Client: Which surface of the target, the NinB protein, does this nanobody cover?

Target sequence: MRQRMLNPKSFLLIGASQQAAAQAFLANLPLDADEPLEVVVRERQKPRRMSQNALMWAGPLRDISEQAWVQGQRFAAEVWHEQFKRDYLPEEFDPELCLEGYRKWDFTPRGDRVLVGSTTMLTRRGMTQYLQMVEAAGAALGVQFGAREGQ

Starting nanobody: QVQLQESGGGLVQAGGSLRLSCAVSGSVYIILETDWYRQAPGKQRELVASLLLLGKTDYADSVKGRFTITRDNAKNTVYLQMNSLKPEDTAVYYCHAAAYGSGNKKDVYDYWGQGTQVTVSS

Structure prediction before any mutation:
Amino acid sequence: MRQRMLNPKSFLLIGASQQAAAQAFLANLPLDADEPLEVVVRERQKPRRMSQNALMWAGPLRDISEQAWVQGQRFAAEVWHEQFKRDYLPEEFDPELCLEGYRKWDFTPRGDRVLVGSTTMLTRRGMTQYLQMVEAAGAALGVQFGAREGQ
Amino acid sequence: QVQLQESGGGLVQAGGSLRLSCAVSGSVYIILETDWYRQAPGKQRELVASLLLLGKTDYADSVKGRFTITRDNAKNTVYLQMNSLKPEDTAVYYCHAAAYGSGNKKDVYDYWGQGTQVTVSS
């Protein structure tokens, strides 16, 4: 009789008691050589409390869109987002900055370069670094960040 | 609509120089990127140089130190200064822009010039 697949289970190995709980769980798993279980151990990727993309739109991109003047005009936050992706997204895959599958550029069959990179494919560290560059660019244009002190 | 007009191509001896121009006309909201590509017969197009809205430039390795992309905002024109030309630089050179069009501020469009021939004789 074949065993059924188990639901996925995760343990945070913060200390000895959590390690002991994980050991006890493994010790009691049903085993079937025809349908083996897989154990994966990896560093935790922390869930973001609030999307870093949402914070970017509500903060830095909004502040830049309202305050920065270039050649006598201001631009919508969407325009700045497209420009900053071109400027500041990682050019090549870096596992500390990028999630698996990340690419900045793709090419048409004719050889034309197309931006396919997305801030949603950055790690927490990658997004933090990206936003630091966005804020530095805004500061160079005279933008004051975090000006929403009197809601 | 947006039009790109290249000029400045021609025949030049190896070691010589040319300056290509790309005049941008028509209704455009924002130009995010202006580029030069080249295409030799039987080959794919190759990105040669890029100029972004805030002035960042990038170059193909084969032309670094020899080619310079610049912009004159008063003339709405982008230039490619090509020095120390080699026979391998022989190609049709295309101006390209990635921009928001004036009638649709949600989408980025690609605009291309007609191309200008550069021929470098040995």

Consultant: It covers a helix bearing target Val79, Trp80, Glu82, Gln83, Arg86 and Asp87, the preceding loop around Phe75, and a loop and strand from Pro109 to Arg113. The binder's CDR loops mainly meet the helix, while its framework meets that last stretch. Numbering is sequential along each chain and follows no antibody scheme. All structures and binding effects here are computed predictions, with no experimental measurement behind them.

Client: The first trial changes binder leucine 53 to proline. Is the result a worse binder than the starting design?

Consultant: Yes, it is predicted to bind worse. Leu53, in CDR2, rests against target Gln83. The variant cannot be placed reliably, so its contacts are unknown, but proline probably lacks leucine's reach and may distort the loop. The start remains our working design, the best so far.

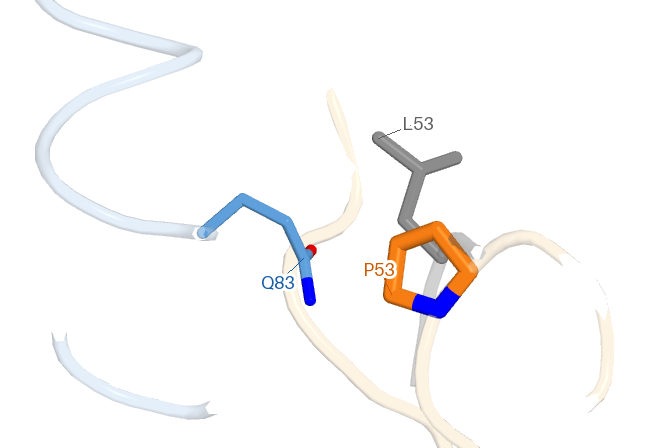
Binder leucine 53 to proline, overlaid on the earlier pose beside target Gln83, with the old side chain gray, the new one orange and target residues blue. Dashes in these pictures mark polar contacts in a single prediction; the description keeps to bonds found in a majority of the models.

Client: Is binding diminished when binder leucine 54 goes to glycine?

Consultant: Yes, diminished in the prediction. Leu54, also in CDR2, lies against target Trp80. No dependable arrangement emerges for the variant, but removing the side chain presumably gives up hydrophobic contact with that ring. Leucine stays.

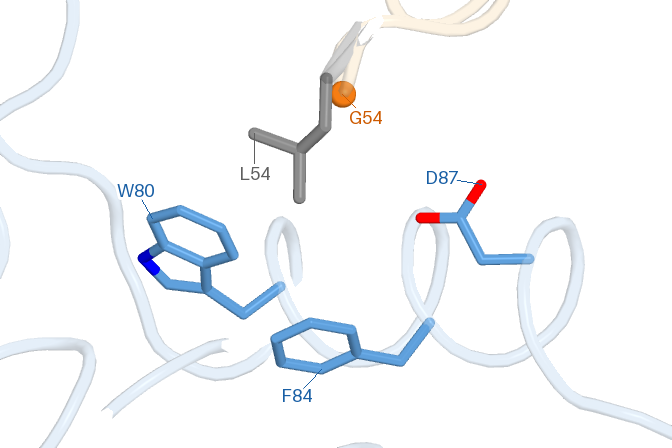
Binder leucine 54 to glycine, overlaid on the earlier pose, with target Trp80, Phe84 and Asp87.

Client: Up, down or flat: how does changing binder alanine 98 to leucine affect binding?

Consultant: Down, as computed. Ala98, in CDR3, only grazes target Arg86. There may be too little room for leucine, though the variant's placement is too uncertain to show a clash. Alanine is kept.

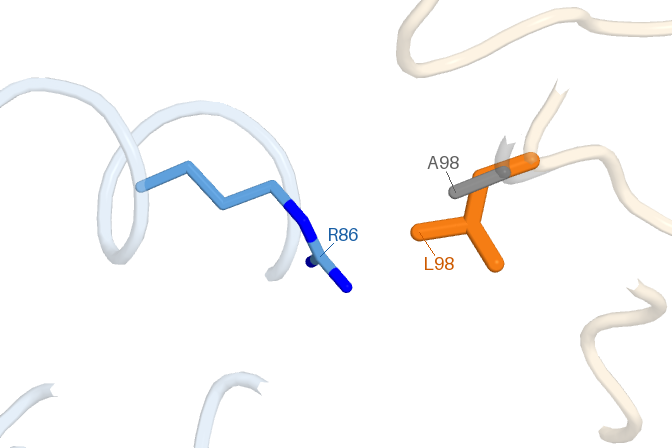
Binder alanine 98 to leucine, with target Arg86.

Client: Would the nanobody bind better or worse after changing its isoleucine 30 to proline?

Consultant: Neither, it is expected to be similar. Ile30, in CDR1, sits against target Phe75 and Val79. Proline's compact, nonpolar ring might suit that hydrophobic patch, but without a trustworthy pose the contacts cannot explain the tie. The working design is unchanged.

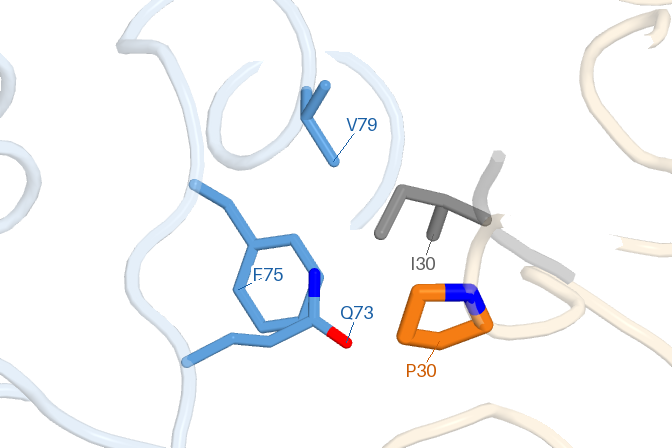
Binder isoleucine 30 to proline, overlaid on the earlier pose, with target Gln73, Phe75 and Val79.

Client: Is the variant taking binder leucine 53 to glutamate predicted to be the better binder?

Consultant: No, predicted worse. A charged group replaces the leucine lying against target Gln83, and the new contacts are unresolved. Since proline also loses here, I infer that leucine's nonpolar bulk is useful. It stays.

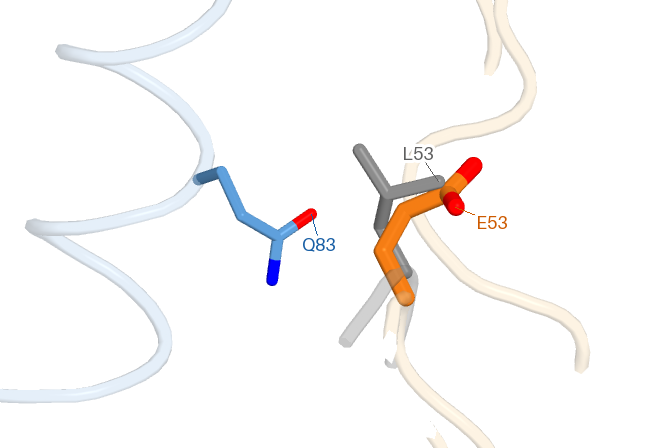
Binder leucine 53 to glutamate, overlaid on the earlier pose, with target Gln83.

Client: Does changing binder tyrosine 29 to asparagine sacrifice binding strength?

Consultant: Yes, predicted strength is sacrificed. Tyr29, in CDR1, only brushes target Val79, and the variant has no reliable placement, so the contacts explain little. An aromatic ring may suit this hydrophobic neighborhood better than a small amide. Tyrosine is retained.

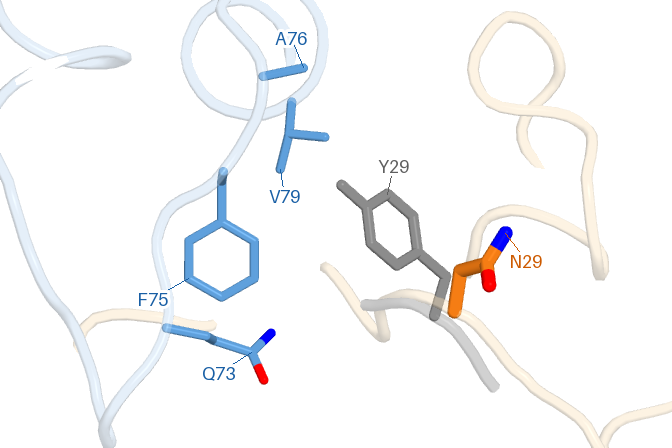
Binder tyrosine 29 to asparagine, with target Gln73, Phe75, Ala76 and Val79.

Client: With its isoleucine 30 changed to methionine, is the nanobody a worse binder than the working design?

Consultant: Yes, it is modelled as binding worse, so the mutation is dropped. Isoleucine meets target Phe75 and Val79, while methionine's position is uncertain. Both are hydrophobic, which suggests that shape matters and a long, flexible chain fits less well.

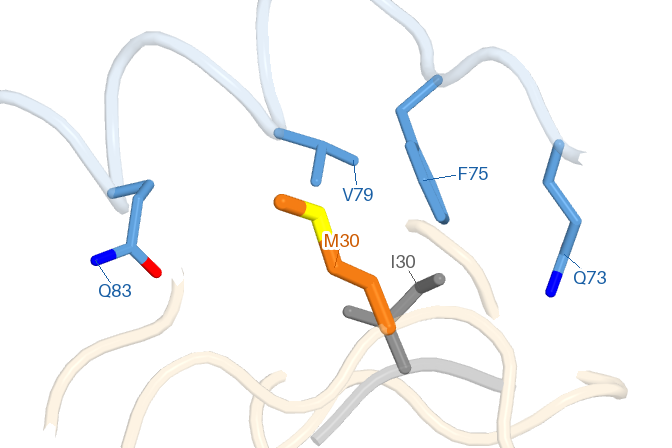
Binder isoleucine 30 to methionine, with target Gln73, Phe75, Val79 and Gln83.

Client: Is binding diminished in the trial of binder serine 50 to glutamine?

Consultant: Yes, computed binding is diminished. Ser50, in CDR2, hydrogen-bonds to target Arg113. Glutamine can form such bonds too, but may be too long for this spot. Its contacts cannot be assigned with confidence, and serine stays.

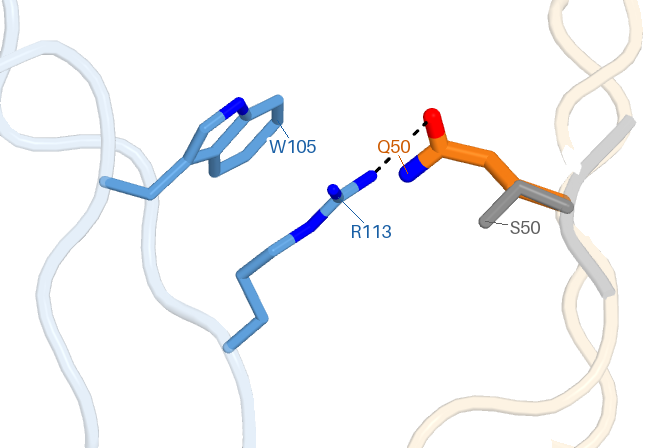
Binder serine 50 to glutamine, with target Trp105 and Arg113.

Client: Up, down or flat for binder isoleucine 30 to valine?

Consultant: Up, and by a large predicted margin. Isoleucine touches target Phe75 and Val79, whereas valine keeps only Phe75, and binder Tyr29 now settles against Phe75 too. Elsewhere, binder Arg45 loses its salt bridge to target Asp112. Valine keeps isoleucine's branching with one carbon fewer, which may let the neighboring tyrosine approach. A preference for compact side chains would also fit proline's tie and methionine's loss. Val30 enters the working design.

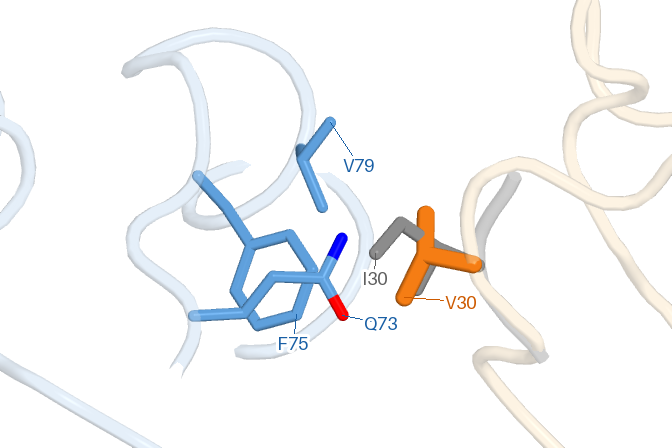
Binder isoleucine 30 to valine, with target Gln73, Phe75 and Val79.

Client: Would that design bind better or worse after changing its leucine 52 to serine?

Consultant: Better, by prediction. Leu52, in CDR2, leans on target Arg86 and Asp87, while serine hydrogen-bonds to Asp87. A small hydroxyl plausibly suits this charged part of the helix better than a hydrocarbon. Binder Leu32 and Leu54 also gain packing against target Gln83, and Leu32 adds a backbone hydrogen bond to it, although binder Lys56 loses its bond to the backbone of target Asp87. Ser52 is carried forward with Val30.

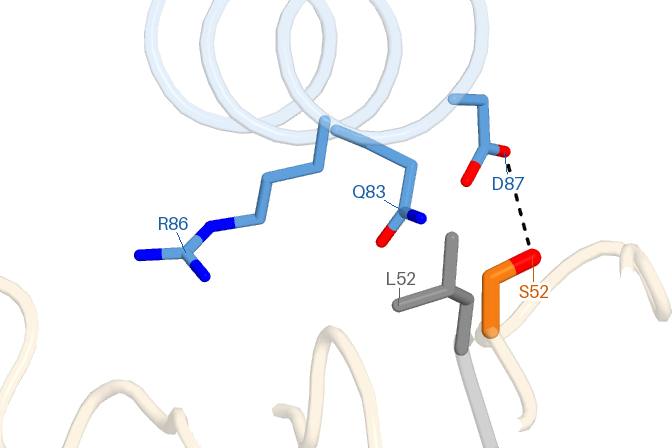
Binder leucine 52 to serine, with target Gln83, Arg86 and Asp87.

Client: Is the variant taking binder serine 102 to glutamate predicted to be the better binder?

Consultant: No, predicted comparable. Neither residue holds a steady contact with the target from this CDR3 position, so the added charge apparently finds no partner. The mutation is not adopted.

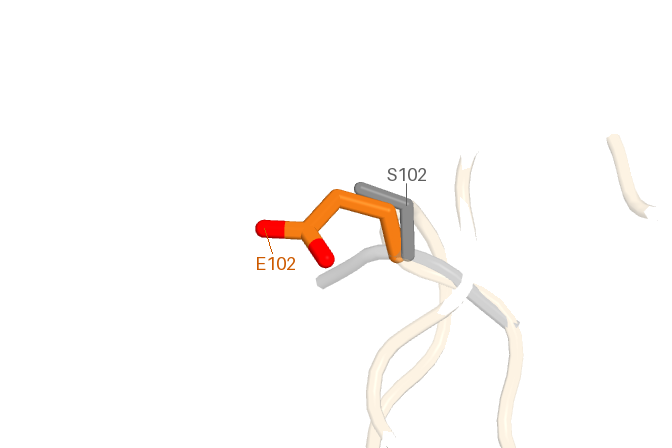
Binder serine 102 to glutamate, with no target residue near enough to draw.

Client: Does changing binder tyrosine 29 to proline sacrifice strength?

Consultant: Yes, modelled strength falls. In the working design, Tyr29 lies against target Phe75 and Val79, whereas proline makes no lasting contact. Binder Leu32 also loses its packing with target Gln83. New contacts appear, from binder Val30, Asn73 and Tyr100 to target Val79, Gln71 and Glu82 respectively, but they seem not to compensate. Together with the asparagine result, this suggests that the ring matters. Tyrosine stays.

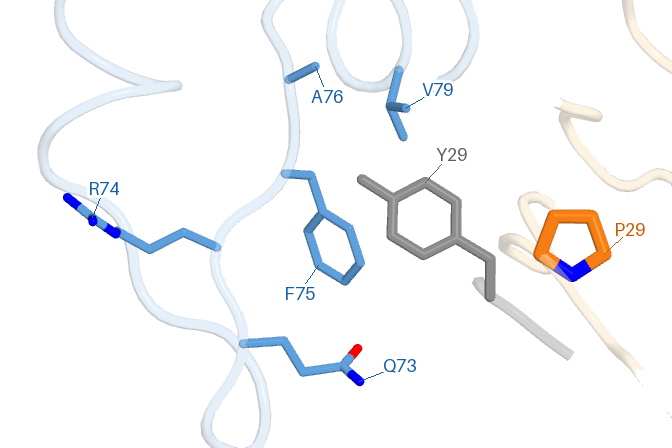
Binder tyrosine 29 to proline, with target Gln73, Arg74, Phe75, Ala76 and Val79.

Client: Is the nanobody a worse binder than the working design after changing its lysine 105 to arginine?

Consultant: No, it is predicted to bind about the same. This CDR3 mutation preserves the positive charge, and neither side chain consistently reaches the target. Lysine is kept.

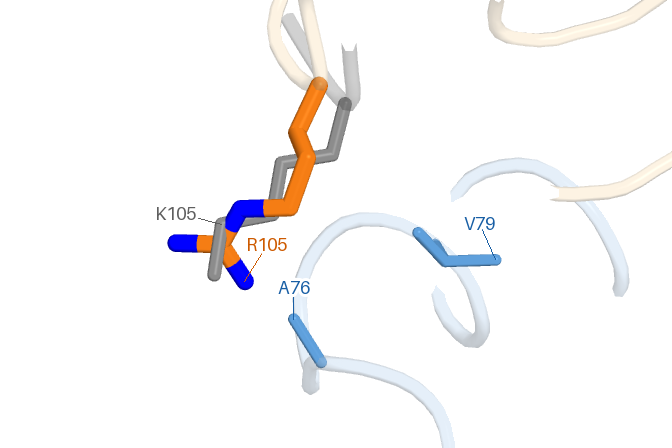
Binder lysine 105 to arginine, with target Ala76 and Val79.

Client: Is binding diminished when binder leucine 32 goes to tyrosine?

Consultant: Yes, predicted binding is greatly diminished. Leu32, in CDR1, nestles against target Gln83 and Arg86, and its backbone hydrogen-bonds to Gln83. Tyrosine touches both, plus target Val79 and Glu82, but the hydrogen bond disappears and binder Tyr29 loses contact with Val79. The larger ring may push the loop out of position despite touching more of the helix. Leucine remains.

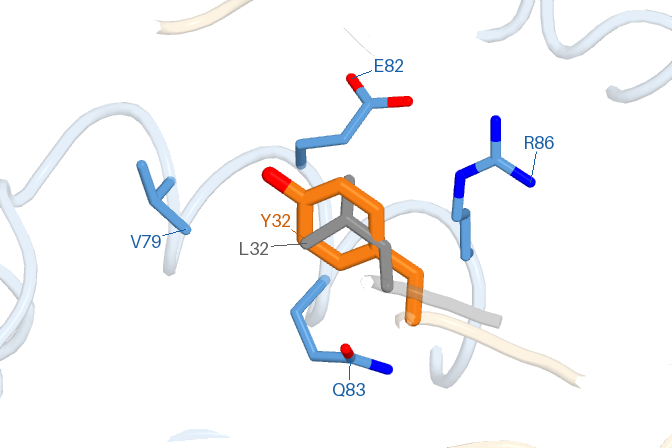
Binder leucine 32 to tyrosine, with target Val79, Glu82, Gln83 and Arg86.

Client: Up, down or flat for binder aspartate 107 to glutamate?

Consultant: Flat, as computed. Neither acidic side chain engages the target steadily from this CDR3 position. Binder Tyr29 loses its contact with target Val79 here too, so that loss alone probably does not explain the previous trial's large drop. Aspartate stays.

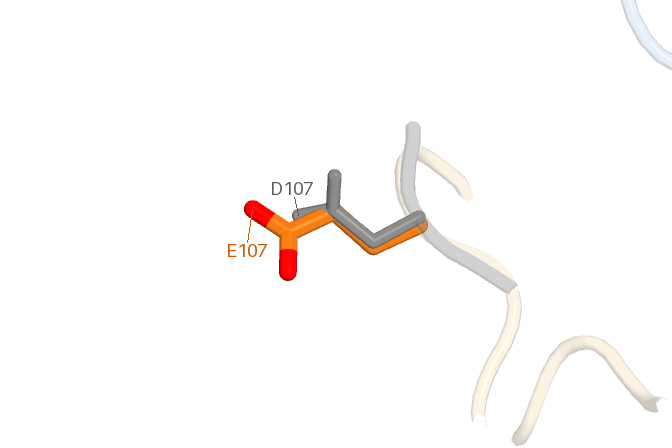
Binder aspartate 107 to glutamate, with no target residue close enough to show.

Client: Which design comes out best overall?

Consultant: The one combining isoleucine 30 to valine with leucine 52 to serine. It is predicted to bind far better than the start, and its interface is modelled with confidence.

Final nanobody: QVQLQESGGGLVQAGGSLRLSCAVSGSVYVILETDWYRQAPGKQRELVASLSLLGKTDYADSVKGRFTITRDNAKNTVYLQMNSLKPEDTAVYYCHAAAYGSGNKKDVYDYWGQGTQVTVSS

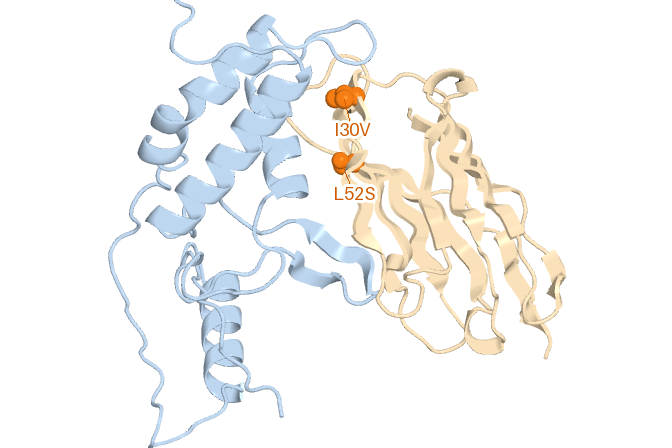
The whole final complex, with the target pale blue, the binder pale orange and the changed binder side chains, Val30 and Ser52, as orange spheres.

Client: So what does this target want from a binder?

Consultant: At the hydrophobic patch of target Phe75 and Val79, the predictions favor an aromatic ring at binder position 29 and a compact, branched valine at 30. Along the helix they favor binder leucines at 32, 53 and 54, gathered around target Gln83, with Leu54 also covering target Trp80 and Phe84. Small hydroxyl side chains are preferred at binder positions 52, which bonds to target Asp87, and 50, although the latter's initial hydrogen bond is not among the final contacts.

Other contacts persist but are untested by mutation. Binder Glu33 forms salt bridges with target Arg86 and Arg113, and framework Tyr37, Gln44 and Arg45 hydrogen-bond to the target backbone between Pro109 and Arg113. In CDR3, Tyr100 and Val108 rest on target Val79 and Glu82.

The predictions disfavor the longer or bulkier replacements tried at binder positions 30, 32, 50 and 98, above all tyrosine at 32. They also disfavor losing the ring at 29, proline or glutamate at 53, and glycine at 54. The mutations at 102, 105 and 107 make little computed difference, so the predictions point toward refining side-chain size and polarity where CDR1 and CDR2 meet the target.